# Mutating a minibinder against a cupin domain

The target was a Cupin type-2 domain-containing protein from Magnetospirillum.

Target sequence: MWRGFDRGGTVTRVFNSAAHVWPDHQAPERSLIFQSTDSAVAAWILLPGQSIASHRHPGGQDTWVVLEGEAEYLMGNGESCILRRGDIAVATAGQIHGAHNHGQVPFLFISLVAPAQAGFELADD

Starting binder: MREAHIAYLRQHIANAEEFLRIAEEAGDPDLEEEFPDTGIIFMGLEWARNYLAELQEKLARVLAR

The predicted pose of the binder on its target:
């Protein structure tokens, strides 16, 4: 139970991404941190060898902010680049995006999807 | 790390279950509600049911380890 008399604002708008990171050896893991109608914010972690299948959000934009590690960012049509700590990757509505962690360390990023309910469609690389 | 992950998932499952109870009793499929410790607005019955199912699937995977 959270302390009721102190809920007047100390943590309602500030979140720590590390509290939402849960490595999963079976699949990339996504944990929702925050959601309003305007956006959904989630933490993602991909262990070495894991991938996020290429996909698109027909009704929204997905912005990734890389916190740790490196991954190949898939952009569709055989195009890709390497994302590293500090990089920001933006897929606007309908743009294909995905990732492959070819490295030896976990790839950790924050995803911001706006609006929160933006749709989801698998896509070809 | 496993026990902390289970506790995390159980807390979020409990929140989703409480939202569903409230929304079903109100008969309001479009109800939106935020729980104080999460920062997550639950966005109607359909969304909440899908979120609960996702959390339950994750919990099942963690418990099977």
């Amino acid at each position: 139970m959270w302390r009721g008399f102190d809920r007047g604002g100390t943590v309602t708008r500030v979140f720590n991404s590390a509290a939402h990171v849960w490595p999963d050896h079976q699949a990339p893991e996504r944990s929702l941190i925050f959601q309003s109608t305007d956006s959904a914010v989630a933490a993602w972690i991909l262990l070495p060898g894991q991938s996020i299948a290429s996909h698109r959000h027909p009704g929204g934009q997905d912005t990734w902010v890389v916190l740790e590690g490196e991954a190949e960012y898939l952009m569709g049509n055989g195009e890709s680049c390497i994302l590293r700590r500090g990089d920001i990757a933006v897929a606007t509505a309908g743009q294909i995006h995905g990732a492959h962690n070819h490295g030896q360390v976990p790839f950790l990023f924050i995803s911001l999807v706006a609006p929160a309910q933006a749709g989801f469609e698998l896509a070809d690389d | 790390m496993r026990e902390a992950h289970i506790a995390y998932l159980r807390q979020h499952i409990a929140n989703a279950e409480e939202f569903l109870r409230i929304a079903e009793e109100a008969g309001d499929p479009d109800l939106e509600e935020e729980f104080p410790d999460t920062g997550i607005i639950f966005m109607g019955l359909e969304w909440a049911r899908n979120y609960l199912a996702e959390l339950q699937e994750k919990l099942a995977r963690v418990l099977a380890r």

Every structure and outcome here is a computed prediction, not a laboratory measurement.

## Y8F, I40L and K58A

This variant was predicted to bind far worse than the start. Binder Y8, in the first helix, had hydrogen-bonded to target H20, and I40, in the second strand, had rested against target L32 and F34. Binder K58, in the second helix, had formed a salt bridge with target E29. With all three changed, no reliable binding geometry emerged, and the blame could not be divided.

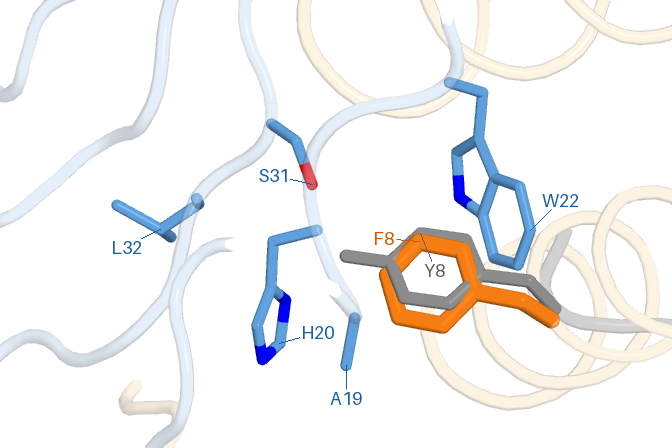
Y8F near target H20, W22 and S31, with the old side chain gray, the new one orange and target residues blue. Only one of the repeated predictions is pictured each time, with dashes for its possible hydrogen bonds; the text goes by what most predictions agree on, which may be fewer bonds.

## Y8K and I40L

Again, the variant was predicted to bind far worse. Lysine removed the binder ring that had lain against target H20 and W22, while leucine moved the branch point of the side chain facing target L32. The binder could not be placed reliably, even with its K58 intact.

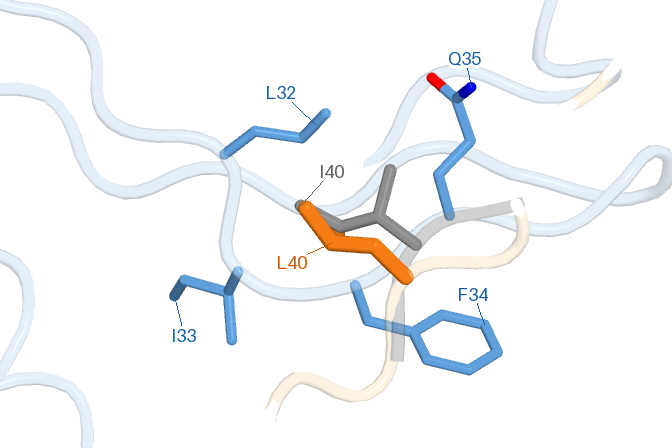
I40L beside target L32, I33, F34 and Q35.

## Y8F and M43E

This pair was predicted to destabilize the complex. Binder F8 still touched target H20 and W22 but lacked the hydroxyl for a hydrogen bond. On the second strand, binder E43 hydrogen-bonded to target T37 but gave up methionine's contacts with target Q35 and Q117. Since Y8F allowed a defined complex here, I40L became a suspect in the earlier collapses.

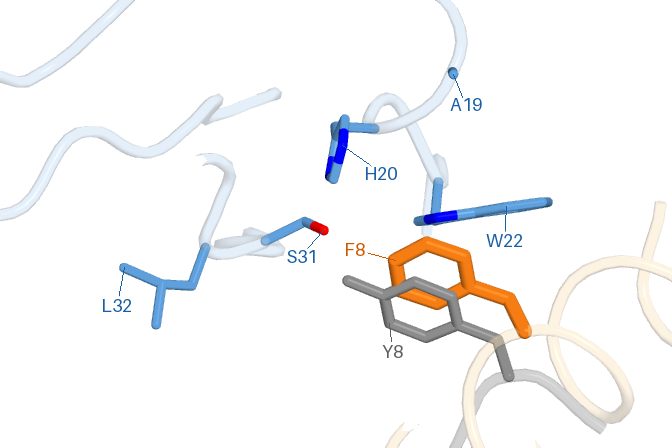
Y8F among target A19, H20, W22, S31 and L32.

## I22L and E33Y

Together, these mutations were predicted to bind better. Binder position 22, in the first helix, made no lasting target contact before or after. On the first strand, binder E33 had made none either, but tyrosine reached target W2 and G4. Its broad ring plausibly explained the gain, though it was not tested alone. This variant became the current lead.

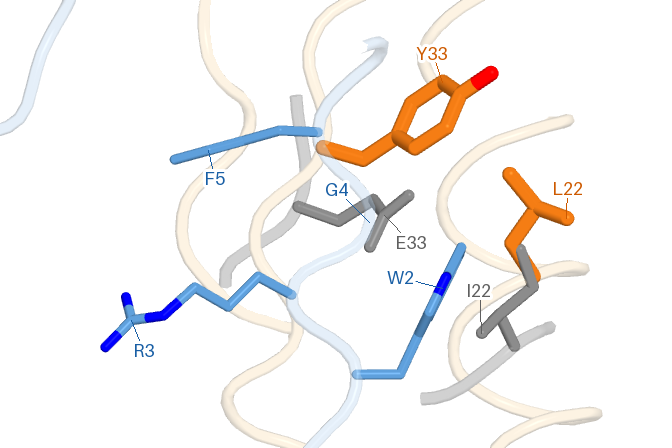
E33Y and I22L near target W2, R3, G4 and F5.

## I41N and Y51I

The prediction was for worse binding than the current lead. On the second strand, binder N41 kept backbone pairing with target Q35 but lost another hydrogen bond there and isoleucine's contact with target S36. In the second helix, binder I51 no longer reached target L32 as tyrosine had. Both mutations reduced packing, a likely cost.

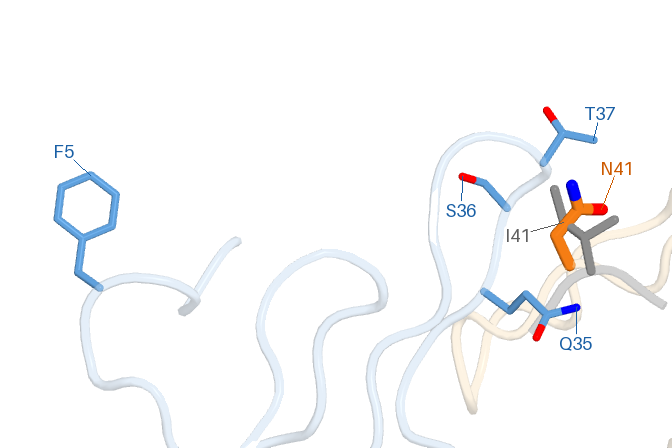
I41N beside target F5, Q35, S36 and T37.

## M1D and L31A

Predicted binding was essentially unchanged. At the binder's N-terminus, aspartate only grazed target W22, where methionine had rested. Binder loop position 31 was marginal as either leucine or alanine. Neither side chain seemed essential, and the current lead stayed.

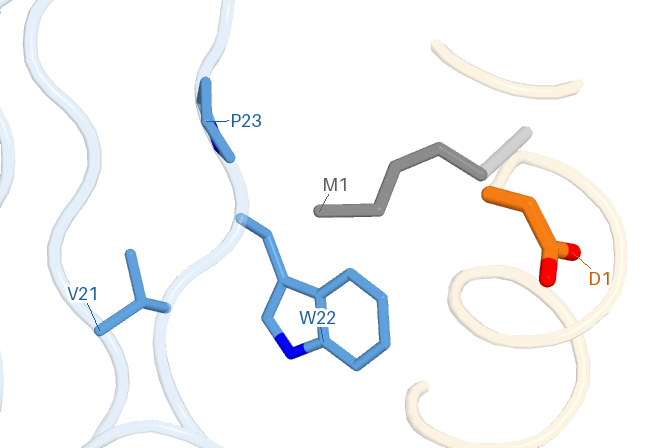
M1D near target V21, W22 and P23.

## H5R and M43P

This combination was predicted to bind worse. In the first helix, binder R5 kept histidine's contact with target W22 and added salt bridges to target D24 and E29. Binder P43, however, lost contact with target Q35 and T37, along with a backbone hydrogen bond to target Q117. Proline suits strands poorly, and probably outweighed the new charge pairs.

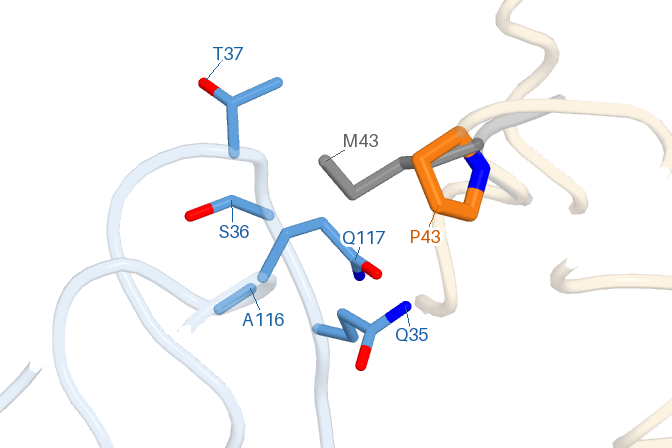
M43P beside target Q35, T37, A116 and Q117.

## I40Q and W47H

These mutations were predicted to destabilize the complex severely. Binder Q40 let go of target L32 and F34. In the second helix, binder H47 hydrogen-bonded to target Q35 but lost tryptophan's contact with L32. The binder moved, and its G39 and I41 lost their backbone pairing with target Q35. Nonpolar contact around target L32 may have been holding that strand in place.

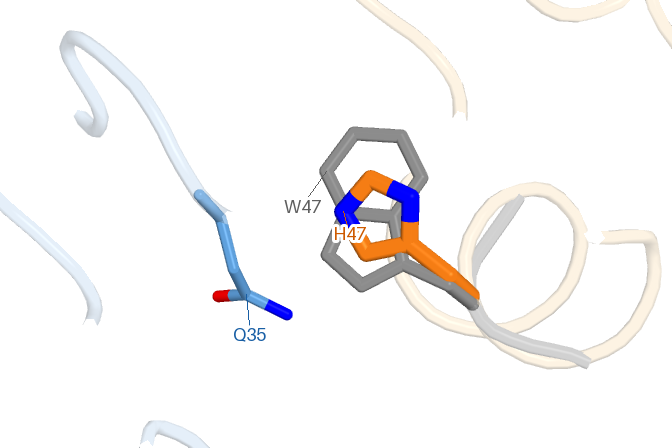
W47H near target Q35, with the old binder laid onto the new pose.

## E34T and R61E

Worse binding was predicted for this variant. On the first strand, binder T34 settled against target V11, which glutamate had only brushed. In the second helix, R61E replaced a salt bridge to target D24 with two neighboring negative charges. The binder repositioned, and that repulsion was a likely contributor to the loss.

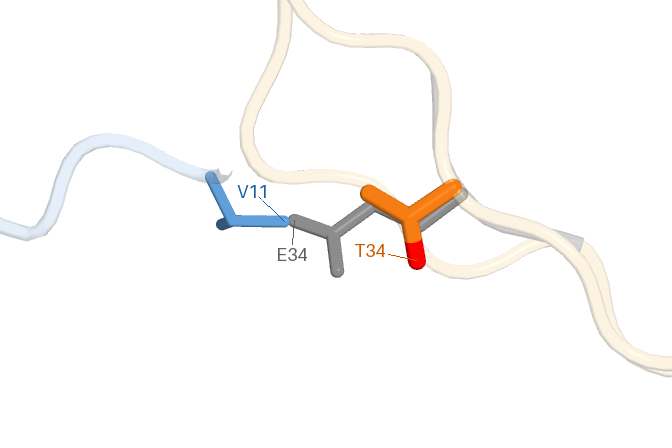
E34T beside target V11.

## H5R, E34Q and I41L

This trio was predicted to stabilize the complex. Binder R5 formed a salt bridge with target E29, while the neutral Q34 met target V11 and hydrogen-bonded to the backbone of target Q35. Binder L41 preserved the strand pairing and extended its packing from target S36 to Q35 and T37. The binder also shifted, so no single mutation could claim the gain. All three entered the current lead.

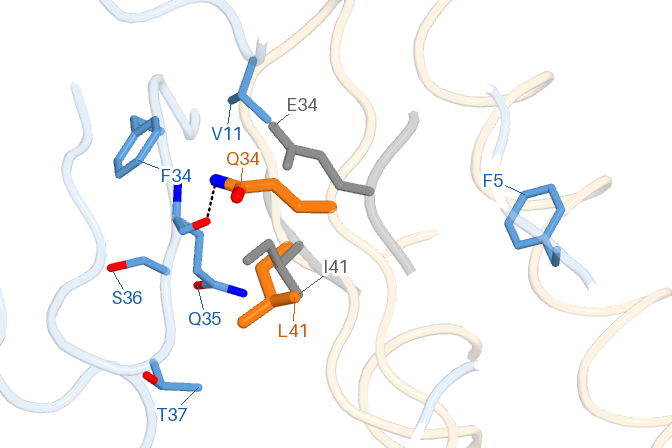
I41L and E34Q among target F5, V11, F34, Q35, S36 and T37.

## Y33R and G39N

The variant was predicted to bind worse. Binder Y33 had by now spread across target W2, F5 and D6, and arginine kept none of those contacts. On the second strand, binder N39 retained glycine's backbone pairing with target Q35 and added contact with target F15. Losing the aromatic ring was the most evident cost.

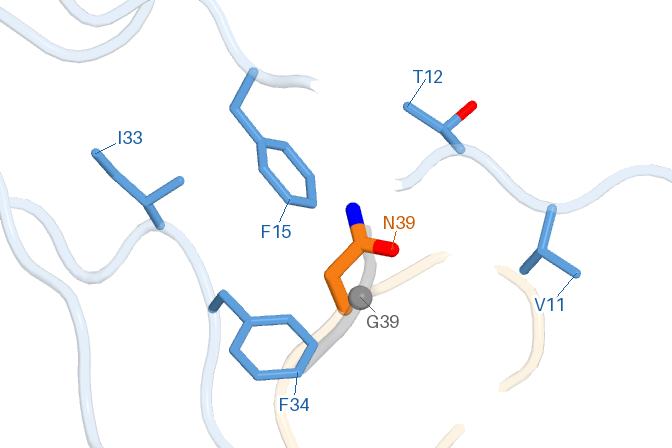
G39N near target V11, T12, F15, I33 and F34.

## Q11K and M43F

Here the prediction was for better binding. Binder position 11, in the first helix, had no persistent target contact with either residue. Binder F43 kept methionine's contacts with target Q35, A116 and Q117 and added T37, suggesting that a flat ring covered this patch more fully. Elsewhere, binder R5 gained a salt bridge to target D24. Both mutations joined the current lead.

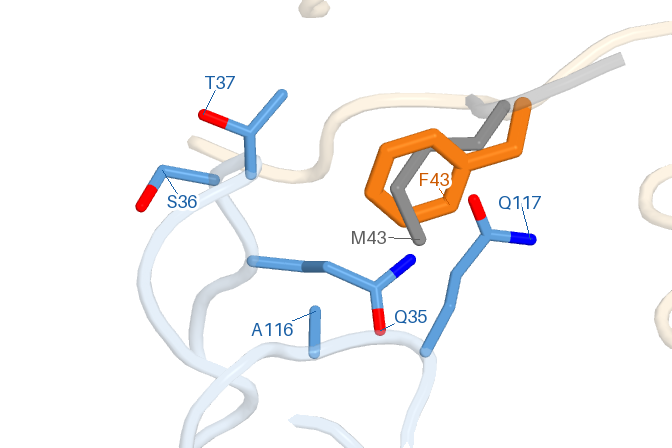
M43F beside target Q35, S36, T37, A116 and Q117.

## Q34K and T38V

This pair was predicted to destabilize the complex. Binder K34 lost glutamine's contact with target V11 and its hydrogen bond to the Q35 backbone. In the nearby loop, valine lost the faint target contacts of binder T38. Binder P36 and D37 also lost backbone hydrogen bonds to target T12, suggesting that the whole turn was disturbed.

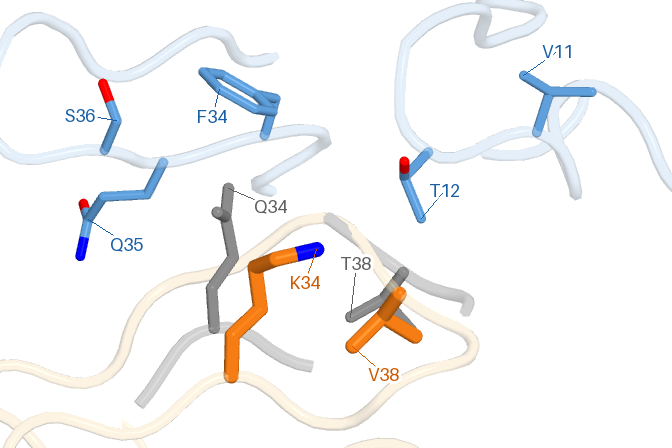
Q34K and T38V near target V11, T12, F34, Q35 and S36.

## R21M and D37Y

These mutations left predicted binding about the same. Binder position 21, in the first helix, did not engage the target either way. In the loop, binder Y37 only skimmed target T12, losing the backbone hydrogen bond made by D37. That bond appeared dispensable, and neither mutation was kept.

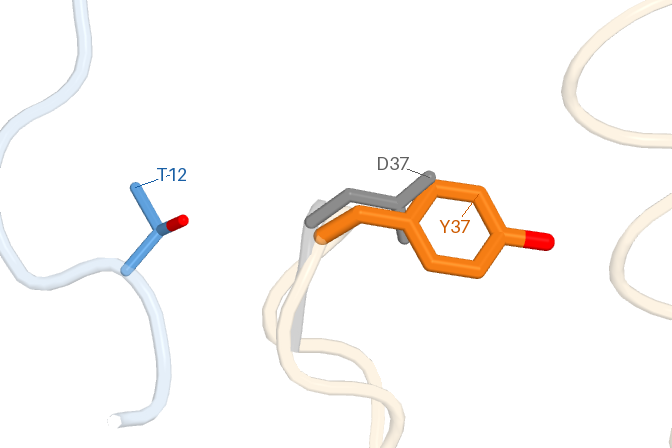
D37Y beside target T12.

## A4P, L22I and G39Y

The resulting variant was predicted to bind worse. Binder P4 largely withdrew from target W22, where alanine had rested, and proline may have strained the first helix. Yet binder I22 added target F5 to its W2 contact, and Y39 reached target V11, T12, F15 and F34, which glycine had not. Binder Q34 lost target V11, hinting at crowding, but the contacts did not settle the cause.

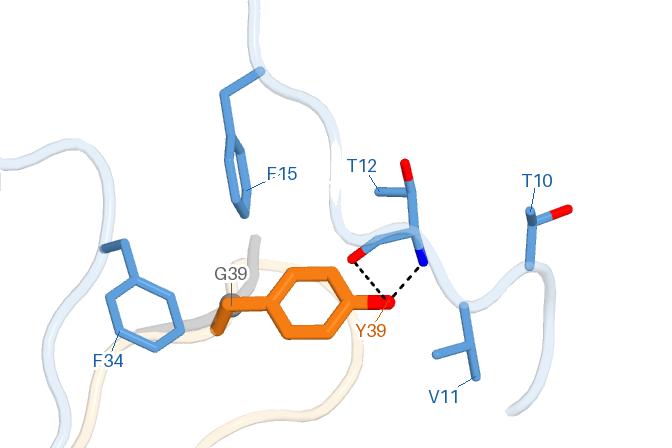
G39Y among target T10, V11, T12, F15 and F34.

## I40V and F43P

Predicted binding was worse with this pair. Binder V40 still touched target L32, but P43 retained only glancing contact with the patch that phenylalanine had covered. Farther away, binder R5 lost its salt bridge to target D24, and Y8 its hydrogen bond to target H20. Proline was the likelier culprit, though valine was not cleared.

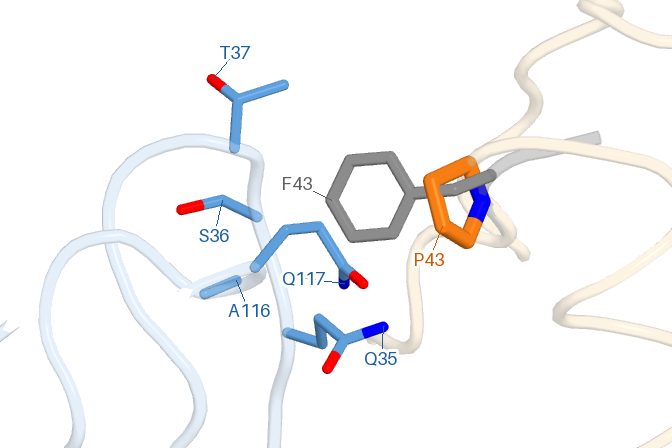
F43P beside target Q35, S36, T37, A116 and Q117.

## Q34R and F43P

This variant, too, was predicted to bind worse. Binder R34 made only faint contact with target V11 and Q35, losing glutamine's hydrogen bond. Binder P43 again left target T37 and A116 uncovered. Either loss could have contributed, and the current lead stayed.

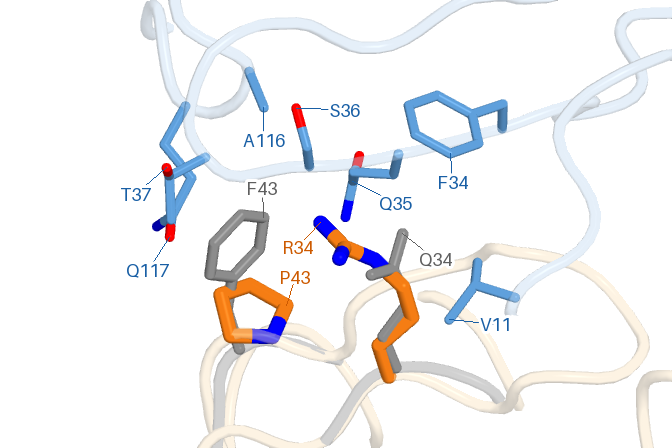
F43P and Q34R near target V11, Q35, T37, A116 and Q117.

## What this target wants from a binder

The best design carried H5R, Q11K, I22L, E33Y, E34Q, I41L and M43F. It was predicted to bind far better than the start, with a confidently modelled interface.

Final binder: MREARIAYLRKHIANAEEFLRLAEEAGDPDLEYQFPDTGILFFGLEWARNYLAELQEKLARVLAR

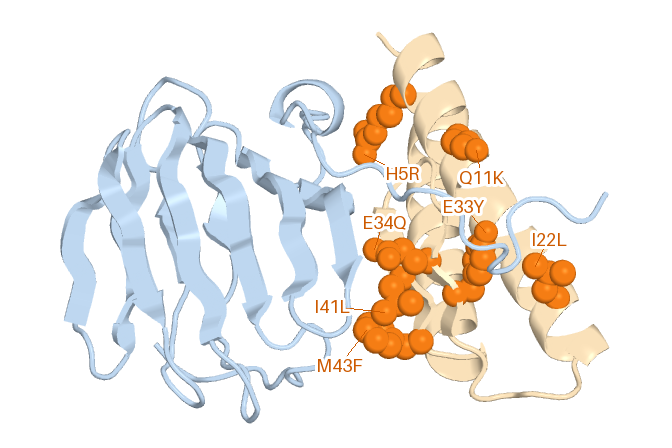
The final complex, with the target pale blue, the binder pale orange and side chains that differ from the start as orange spheres.

The predictions favored a binder strand paired with target Q35 through G39 and L41, with nonpolar I40, W47 and Y51 gathered around target L32. They favored aromatic rings at binder position 43, over target T37, A116 and Q117, and at position 33, against target F5 and D6. Glutamine suited binder position 34, where it touched target V11 and bonded to the Q35 backbone.

On the helices, the favored arrangement placed binder Y8 against target H20 and W22, with its hydroxyl available for hydrogen bonding. Positive side chains at binder positions 5, 58 and 61 complemented target D24 and E29.

The predictions disfavored variants with proline at binder position 43, a positive charge at 34, a negative charge at 61, or any tested replacement of Y8, G39 or I40. Because mutations always came in groups, these preferences remained inferences, best supported where they recurred.